# Designing a minibinder against mRNA interferase

Our target was an mRNA interferase from Eubacteriales.

Target sequence: MTTFNKYDVIFGEFPDNDGSIQSGYRPGIVIQNNIGNKYSPTLIVMPLTSRLKNLEQATHLFIKHSKENGLKRDSILLAEQISTINKEKAKKIGHIEDRMLQKDIFKCFIYSAAYGERDADLKELKMS

Starting binder sequence: SDEEEIRRLFKELIRLALELFEEDPSFGSSDEIDILIDLRQFLLQGGPFDRRTRRAAIRDARALIRVFRRALREFRRAKS

Backbone model:
Amino acid sequence: MTTFNKYDVIFGEFPDNDGSIQSGYRPGIVIQNNIGNKYSPTLIVMPLTSRLKNLEQATHLFIKHSKENGLKRDSILLAEQISTINKEKAKKIGHIEDRMLQKDIFKCFIYSAAYGERDADLKELKMS
Amino acid sequence: SDEEEIRRLFKELIRLALELFEEDPSFGSSDEIDILIDLRQFLLQGGPFDRRTRRAAIRDARALIRVFRRALREFRRAKS
């Protein structure tokens, strides 16, 4: 019965969806959902990669490693690869404490939603 | 359909949220906006909420749109 909170950093098993999502065990940032039931066996997570690439993309965000967040290496949040994962396949390794960073993470979640809905006006906002 | 309405409401909420990020320094800190996360999860999974859950999500999303629109108007008025 592992409990996770929004902005927890986890290490967990990401599924291989349509081949565009990073699969396997890797770190990620929890963005909590509560429609229907707080006791859902799943949680929504955006994966992290230590390959520092394409920071200009609206759905990518640099995350500096720290004791508080539990990351061993500086990482990039890949919000466009947002996934639902099984809570039993995840372990909390830290938490994002910085409120300004939390706001940036949530903004990346919003941009990932814009890409998923293919609304051109929403996708262009960060580029201005 | 309920799915079409959820998608429409979600798009409007996302548009308002992006505007509020620019206006309200405290936006994004409240648990009240977690409905956005739940709607995104629904749309990502293509998944079947039961009817009661879908209707609750629609009701809550409509209420949140009114909250976002009011907040945006109040911030713009206060800056003028």

Binding was never measured; every structure and outcome here is a computed prediction.

## Step 1: Glu22Asp/Arg40Ser

Carrying Glu22Asp/Arg40Ser, the binder was predicted to be weaker than the starting design. Its Glu22, in helix 1, had no lasting contact, while Arg40, in helix 2, lay against the target's Phe109 and Ala113. The mutant could not be placed reliably. We might suspect the loss of arginine's long side chain, but the two mutations came together, and both were dropped.

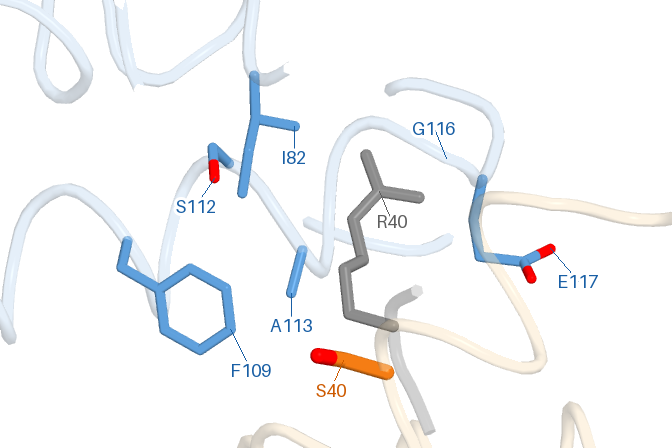
Arg40Ser, with the old side chain in gray, the new one in orange, and target residues including Phe109 and Ala113 in blue. In every panel, a dashed line is a polar contact in that particular model; a bond that most other predictions lack is treated as absent in the text.

## Step 2: Arg40Lys

Following Arg40Lys, the target was expected to be bound less well, so we stayed with the starting design. Lysine kept the positive charge, yet the binder's position became uncertain. Perhaps arginine's reach and flat guanidinium group suited the target's Phe109 and Ala113 in a way that charge alone could not replace.

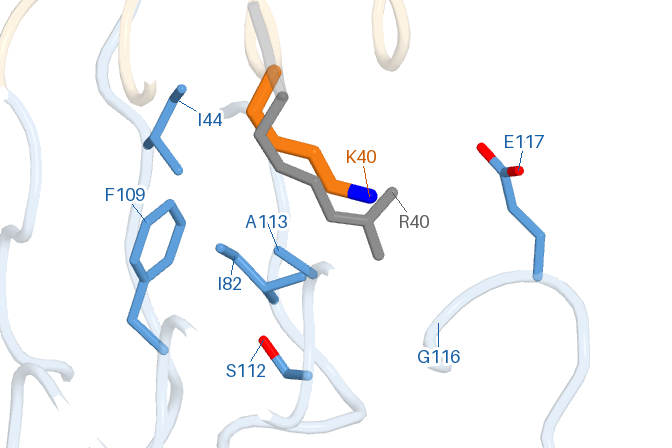
Arg40Lys near the target's Phe109, Ala113 and Glu117.

## Step 3: Phe21Leu/Leu43Val

Phe21Leu/Leu43Val left us with a weaker predicted binder and was discarded. In helix 1, Phe21 had rested on the target's Phe106, Lys107 and Ile110; in helix 2, Leu43 had only grazed the target's Glu117. Both replacements were smaller and may have covered less surface, but no dependable complex emerged to confirm that.

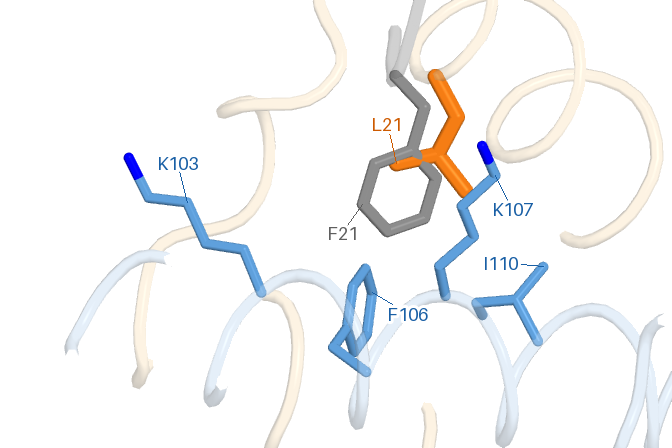
Phe21Leu near the target's Phe106, Lys107 and Ile110.

## Step 4: Leu18Phe/Phe27Glu

As for Leu18Phe/Phe27Glu, it lowered the computed affinity and was also set aside. Leu18, in helix 1, had nestled against the target's Ile110, Tyr111 and Leu125, while the binder's loop residue Phe27 had brushed the target's Lys103. The new arrangement was unresolved, so crowding at position 18 and the loss of a ring at 27 both remained possible causes.

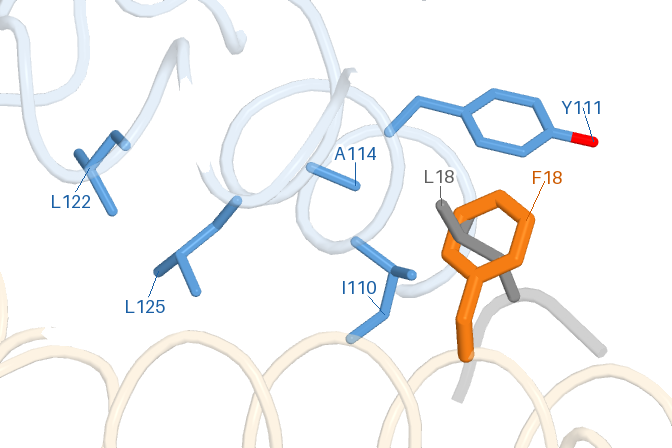
Leu18Phe among the target's Ile110, Tyr111 and Leu125.

## Step 5: Asp24Lys/Leu36Ala

With Asp24Lys/Leu36Ala, the binder was modelled as weaker, and the starting design stood. The first mutation reversed a loop charge at the fringe of the target's Lys103, and the second trimmed a helix 2 side chain that had leaned on the target's Phe106. Either repulsion or lost packing could have hurt, but the mutant's placement was too uncertain to say.

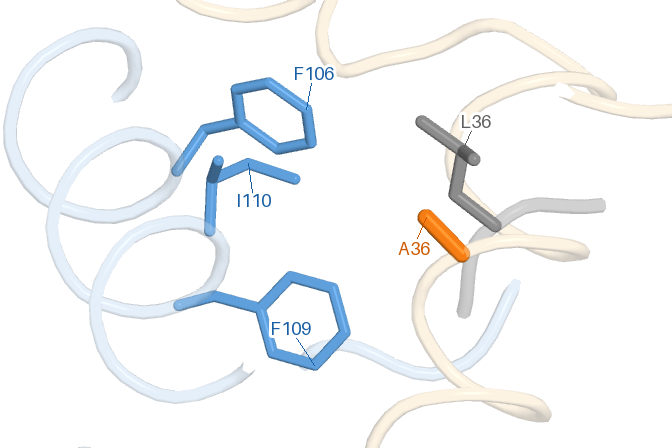
Leu36Ala facing the target's Phe106, Phe109 and Ile110.

## Step 6: Asp34Asn

After Asp34Asn, the target was predicted to be held less tightly, so aspartate stayed. This helix 2 residue had formed a salt bridge with the target's Lys6. Asparagine offered nearly the same shape without the charge, and no trustworthy binding geometry was found, which suggested that the charge mattered.

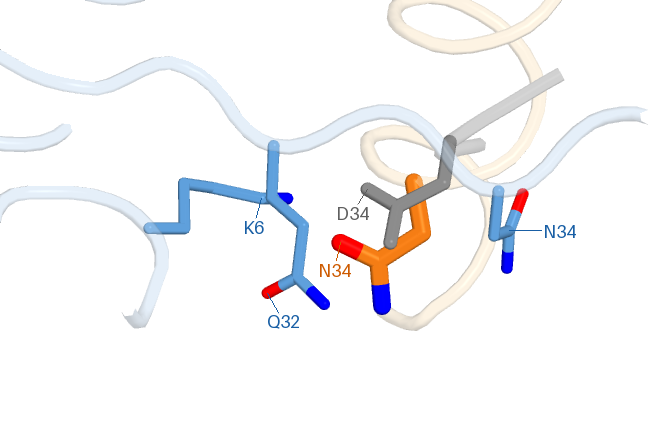
Asp34Asn laid onto the earlier design's pose, near the target's Lys6 and Gln32.

## Step 7: Gln45Arg

Gln45Arg made the binder weaker in the prediction and was not kept. Gln45, in helix 2, had only skimmed the target's Thr84, and the mutant had no well-defined position. So marginal a contact did not explain the loss.

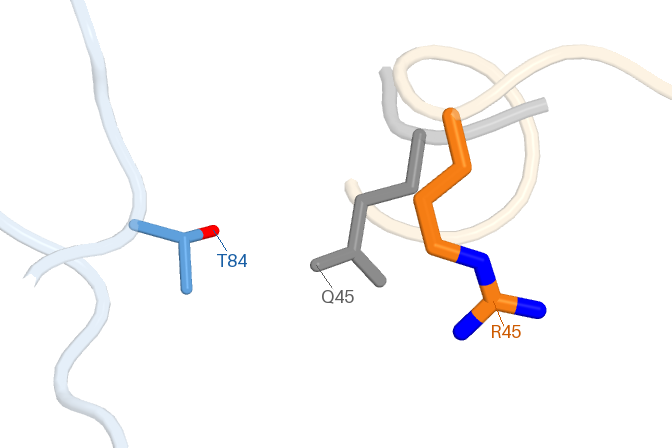
Gln45Arg beside the target's Thr84.

## Step 8: Leu44Phe/Gln45Arg

Next came Leu44Phe/Gln45Arg, which reduced the expected affinity relative to the starting design and was dropped. Leu44, in helix 2, had sat against the target's Ile82; where the larger ring would sit remained unclear. Since Gln45Arg had already lost ground alone, we could not blame the phenylalanine.

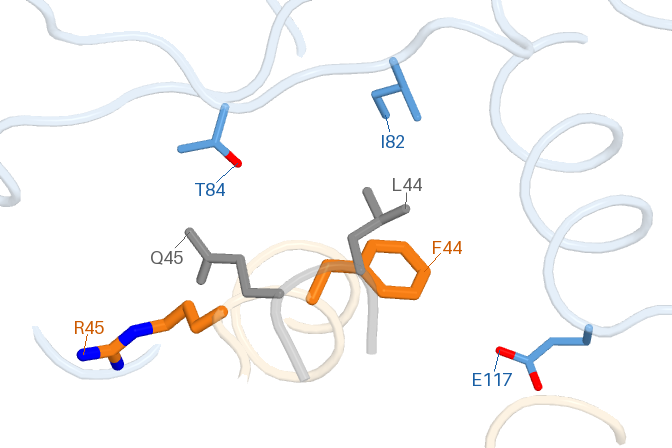
Leu44Phe/Gln45Arg laid onto the earlier design's pose, with the target's Ile82, Thr84 and Glu117.

## Step 9: Arg7Trp

Bearing Arg7Trp, the binder was computed to be weaker, leaving the starting sequence as the best design so far. Arg7, in helix 1, had made a salt bridge with the target's Glu117. The mutant gave no reliable complex, plausibly because a neutral tryptophan could not supply that attraction.

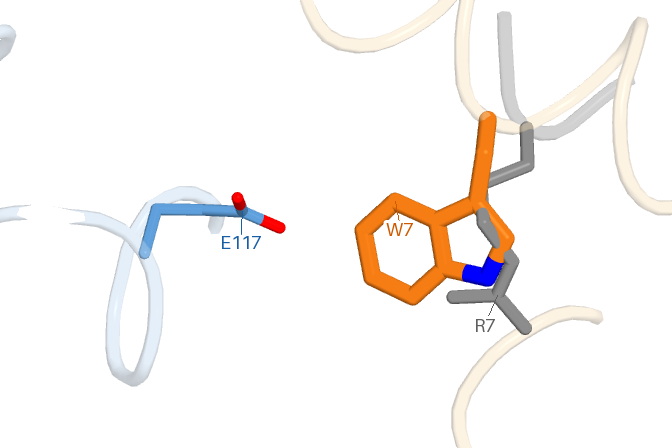
Arg7Trp beside the target's Glu117.

## Step 10: Ser30Asp

Following Ser30Asp, the target was predicted to be bound better, and the mutation was carried forward. Ser30, early in helix 2, had no regular partner, whereas aspartate just reached the target's Lys6. Elsewhere, the binder's Gly28 gained a backbone hydrogen bond to the target's Lys103, and the binder's Ile37 lost contact with the target's Phe106. A negative charge may have suited these lysines, or steadied the start of the helix, as aspartate often does.

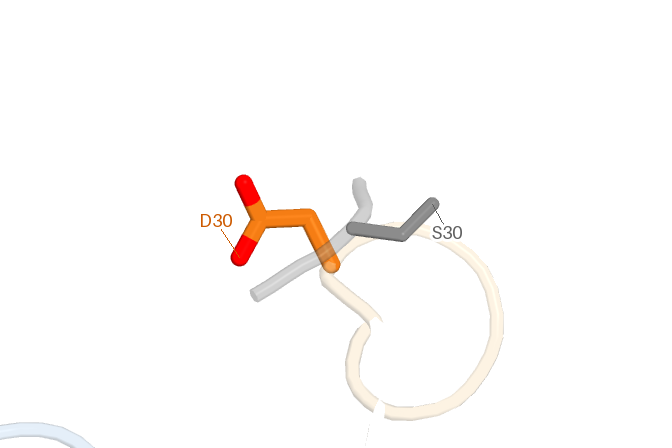
Ser30Asp, with no target residue close enough to be drawn.

## Step 11: Ser29Ala

Ser29Ala left the binder weaker, by prediction, than the Ser30Asp design, so serine was retained. This loop residue had only glanced off the target's Lys103, and the mutant could not be positioned with confidence. The hydroxyl may have helped shape the loop, but the contacts gave no clear explanation.

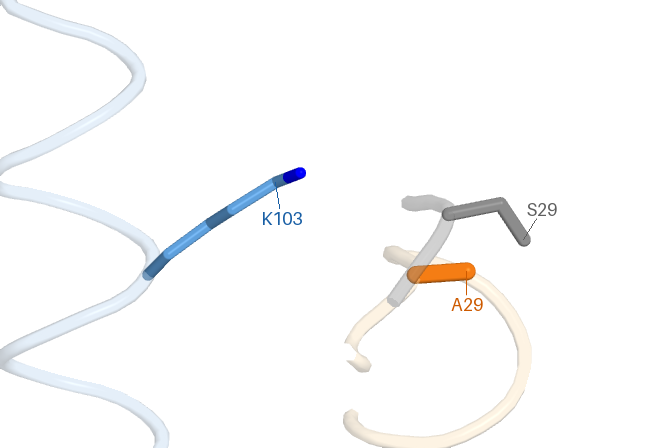
Ser29Ala near the target's Lys103.

## Step 12: Leu36Arg

In the case of Leu36Arg, predicted affinity fell sharply, and the mutation was rejected. Leu36 had pressed against the target's Phe106, and with arginine no convincing complex appeared. Together with the alanine in step 5, this suggested a need for a sizeable nonpolar side chain here.

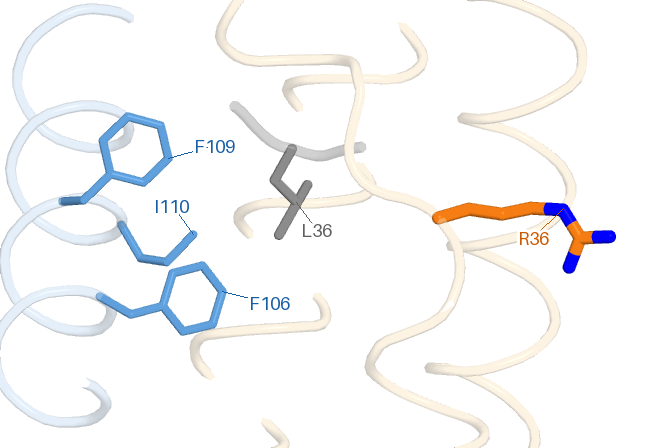
Leu36Arg laid onto the earlier design's pose, with the target's Phe106, Phe109 and Ile110.

## Step 13: Ser29Gly/Ile33Arg

Carrying Ser29Gly/Ile33Arg, the binder was expected to be weaker than the best design so far, and neither mutation survived. In helix 2, Arg33 still lay on the target's Phe106, as isoleucine had. In the loop, however, position 29 lost its faint contact with the target's Lys103, and Gly28 lost its hydrogen bond to that lysine. Glycine may have loosened the loop, or arginine may have repelled nearby target lysines.

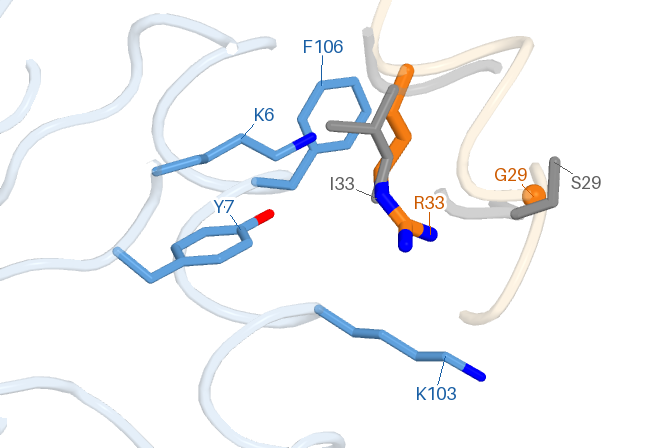
Ser29Gly/Ile33Arg with the target's Lys6, Tyr7, Lys103 and Phe106.

## Step 14: Ile33Glu

After Ile33Glu, the target was modelled as far better bound, and this mutation joined Ser30Asp. Isoleucine had simply packed against the target's Phe106. Glutamate kept that contact while adding salt bridges to the target's Lys6 and Lys103 and a hydrogen bond to its Tyr7. The likely lesson was that one side chain could do two jobs, its carbon stem covering the ring and its carboxylate satisfying the polar groups around it.

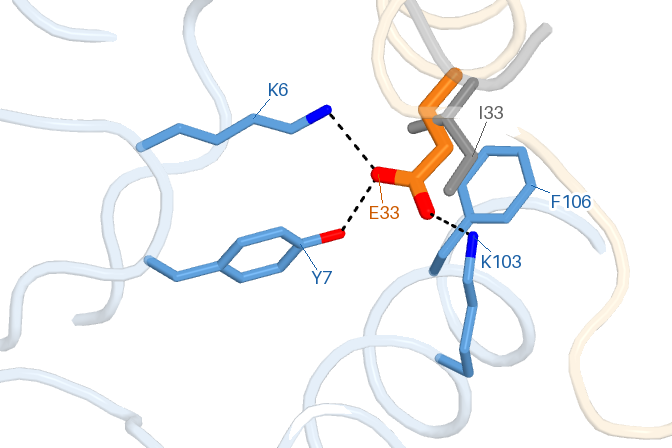
Ile33Glu with the target's Lys6, Tyr7, Lys103 and Phe106.

## Step 15: Asp34Gln

Asp34Gln gave a weaker predicted binder than the Ser30Asp/Ile33Glu design and was dropped. Glutamine preserved the packing against the target's Asn33 but gave up the salt bridge to its Lys6; the binder's Ala17 also parted from the target's Ile110. As in step 6, a neutral amide seemed a poor substitute for the charge.

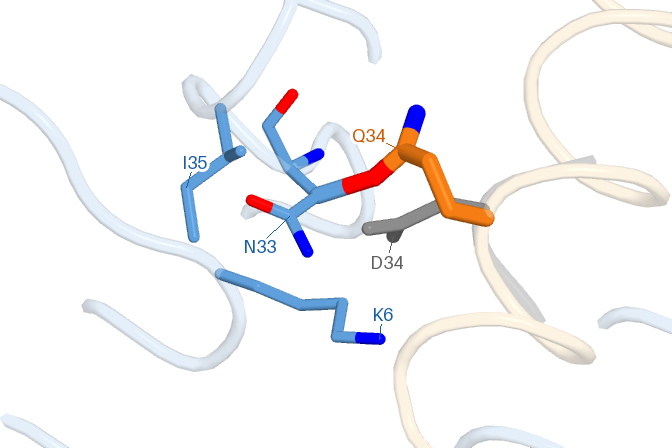
Asp34Gln near the target's Lys6, Asn33 and Ile35.

## Step 16: Ile37Thr

As for Ile37Thr, it greatly weakened the computed affinity and was discarded. In the best design so far, Ile37 of helix 2 touched the target's Ile31, Phe106 and Phe109, and so did threonine. The binder even gained hydrogen bonds from Gln41 and Gln45 to the target's Gln32 and Thr42, respectively, and packing of Leu44 on the target's Ile82. Contacts alone therefore did not explain the drop; burying a hydroxyl among hydrophobic groups was a plausible cost.

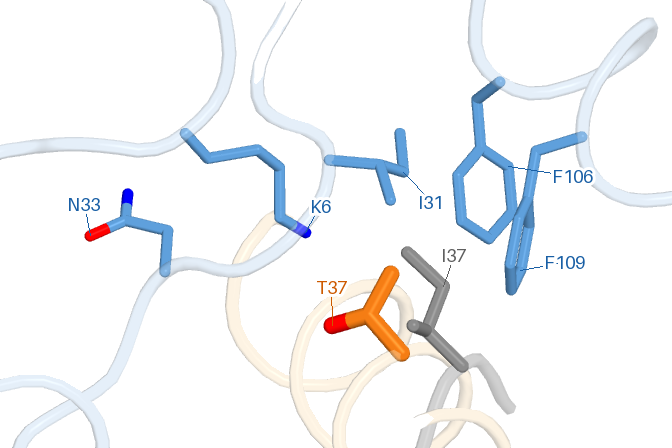
Ile37Thr among the target's Ile31, Phe106 and Phe109.

## Step 17: Ile14Leu/Ile37Val

With Ile14Leu/Ile37Val, the binder was predicted to be stronger, and both mutations were carried forward. Leu14, in helix 1, kept isoleucine's contacts with the target's Ile110, Ala113 and Ala114. Val37 stayed on the target's Ile31 and Phe109 but left its Phe106, and the binder's Phe21 lost touch with the target's Ile110.

These contacts did not account for the gain, and neither mutation could take sole credit. Still, valine closely resembles threonine in shape, so the contrast with step 16 pointed to polarity, more than size, as the trouble there.

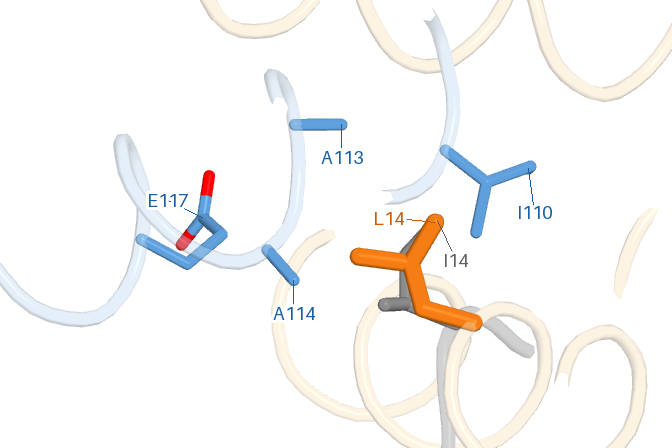
Ile14Leu facing the target's Ile110, Ala113 and Ala114.

## Step 18: Phe21Pro

Following Phe21Pro, the target was expected to be bound far worse, so phenylalanine stayed. Its ring had covered the target's Phe106 and Lys107, whereas proline made no persistent contact. The binder's Phe27 also lost a backbone hydrogen bond to the target's Lys103, although Val37 regained the target's Phe106. Besides removing the ring, proline may have distorted helix 1, having no backbone amide hydrogen to donate.

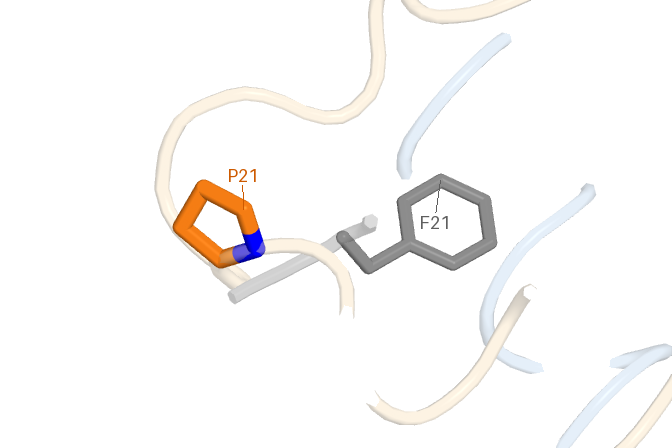
Phe21Pro, with the old binder laid onto the new pose and no target residue close enough to be drawn.

## Step 19: Glu22Asp

Glu22Asp left the binder about equally good in the prediction and was not adopted. Neither acid made a lasting contact with the target from this helix 1 position. That cast suspicion on Arg40Ser for the loss in step 1, although the surrounding design had since changed.

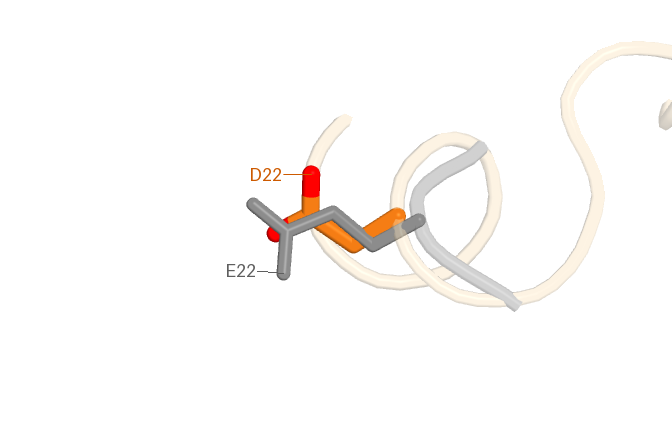
Glu22Asp, with no target residue near enough to appear.

## The final design and what the target wanted

The overall best design carried Ile14Leu/Ser30Asp/Ile33Glu/Ile37Val. It was predicted to bind far better than the starting design, with a confidently modelled interface.

Final binder sequence: SDEEEIRRLFKELLRLALELFEEDPSFGSDDEEDILVDLRQFLLQGGPFDRRTRRAAIRDARALIRVFRRALREFRRAKS

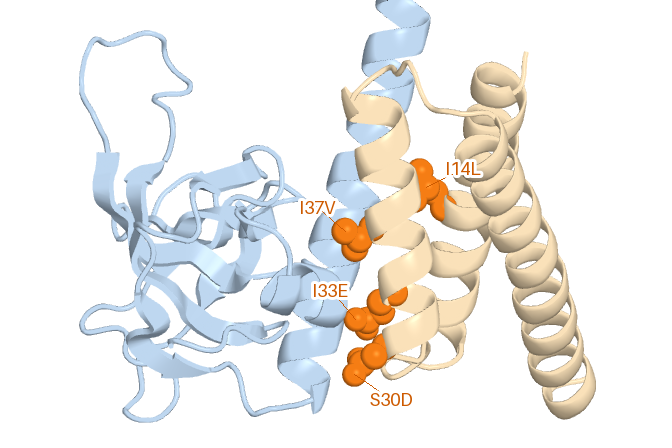
The whole final complex, with the target in pale blue, the binder in pale orange and the side chains that differ from the start as orange spheres.

So what did the predictions favor? First came nonpolar cover for the target helix running from Phe106 to Ala114. The binder supplied it through Leu14, Ala17, Leu18 and the aromatic Phe21 on helix 1, and Leu36 and Val37 on helix 2. Its Arg40 packed there too, and lysine was no substitute.

Second, they favored acidic side chains facing the target's basic patch. The binder's Glu33, the clearest single gain, bridged the target's Lys6 and Lys103. Asp34 also paired with the target's Lys6, and in the final complex Asp30 paired with the target's Arg99. Nearby, the binder's loop offered backbone hydrogen bonds from Phe27 and Gly28 to the target's Lys103. At the other end the charges were reversed, with the binder's basic Arg7 and Lys11 meeting the target's Glu117 and Asp121, respectively.

Finally, the predictions argued against removing the charge at binder position 7 or 34, or replacing Ser29 in the loop. They were harshest on disturbances to the hydrophobic face: arginine at 36, threonine at 37 and proline at 21.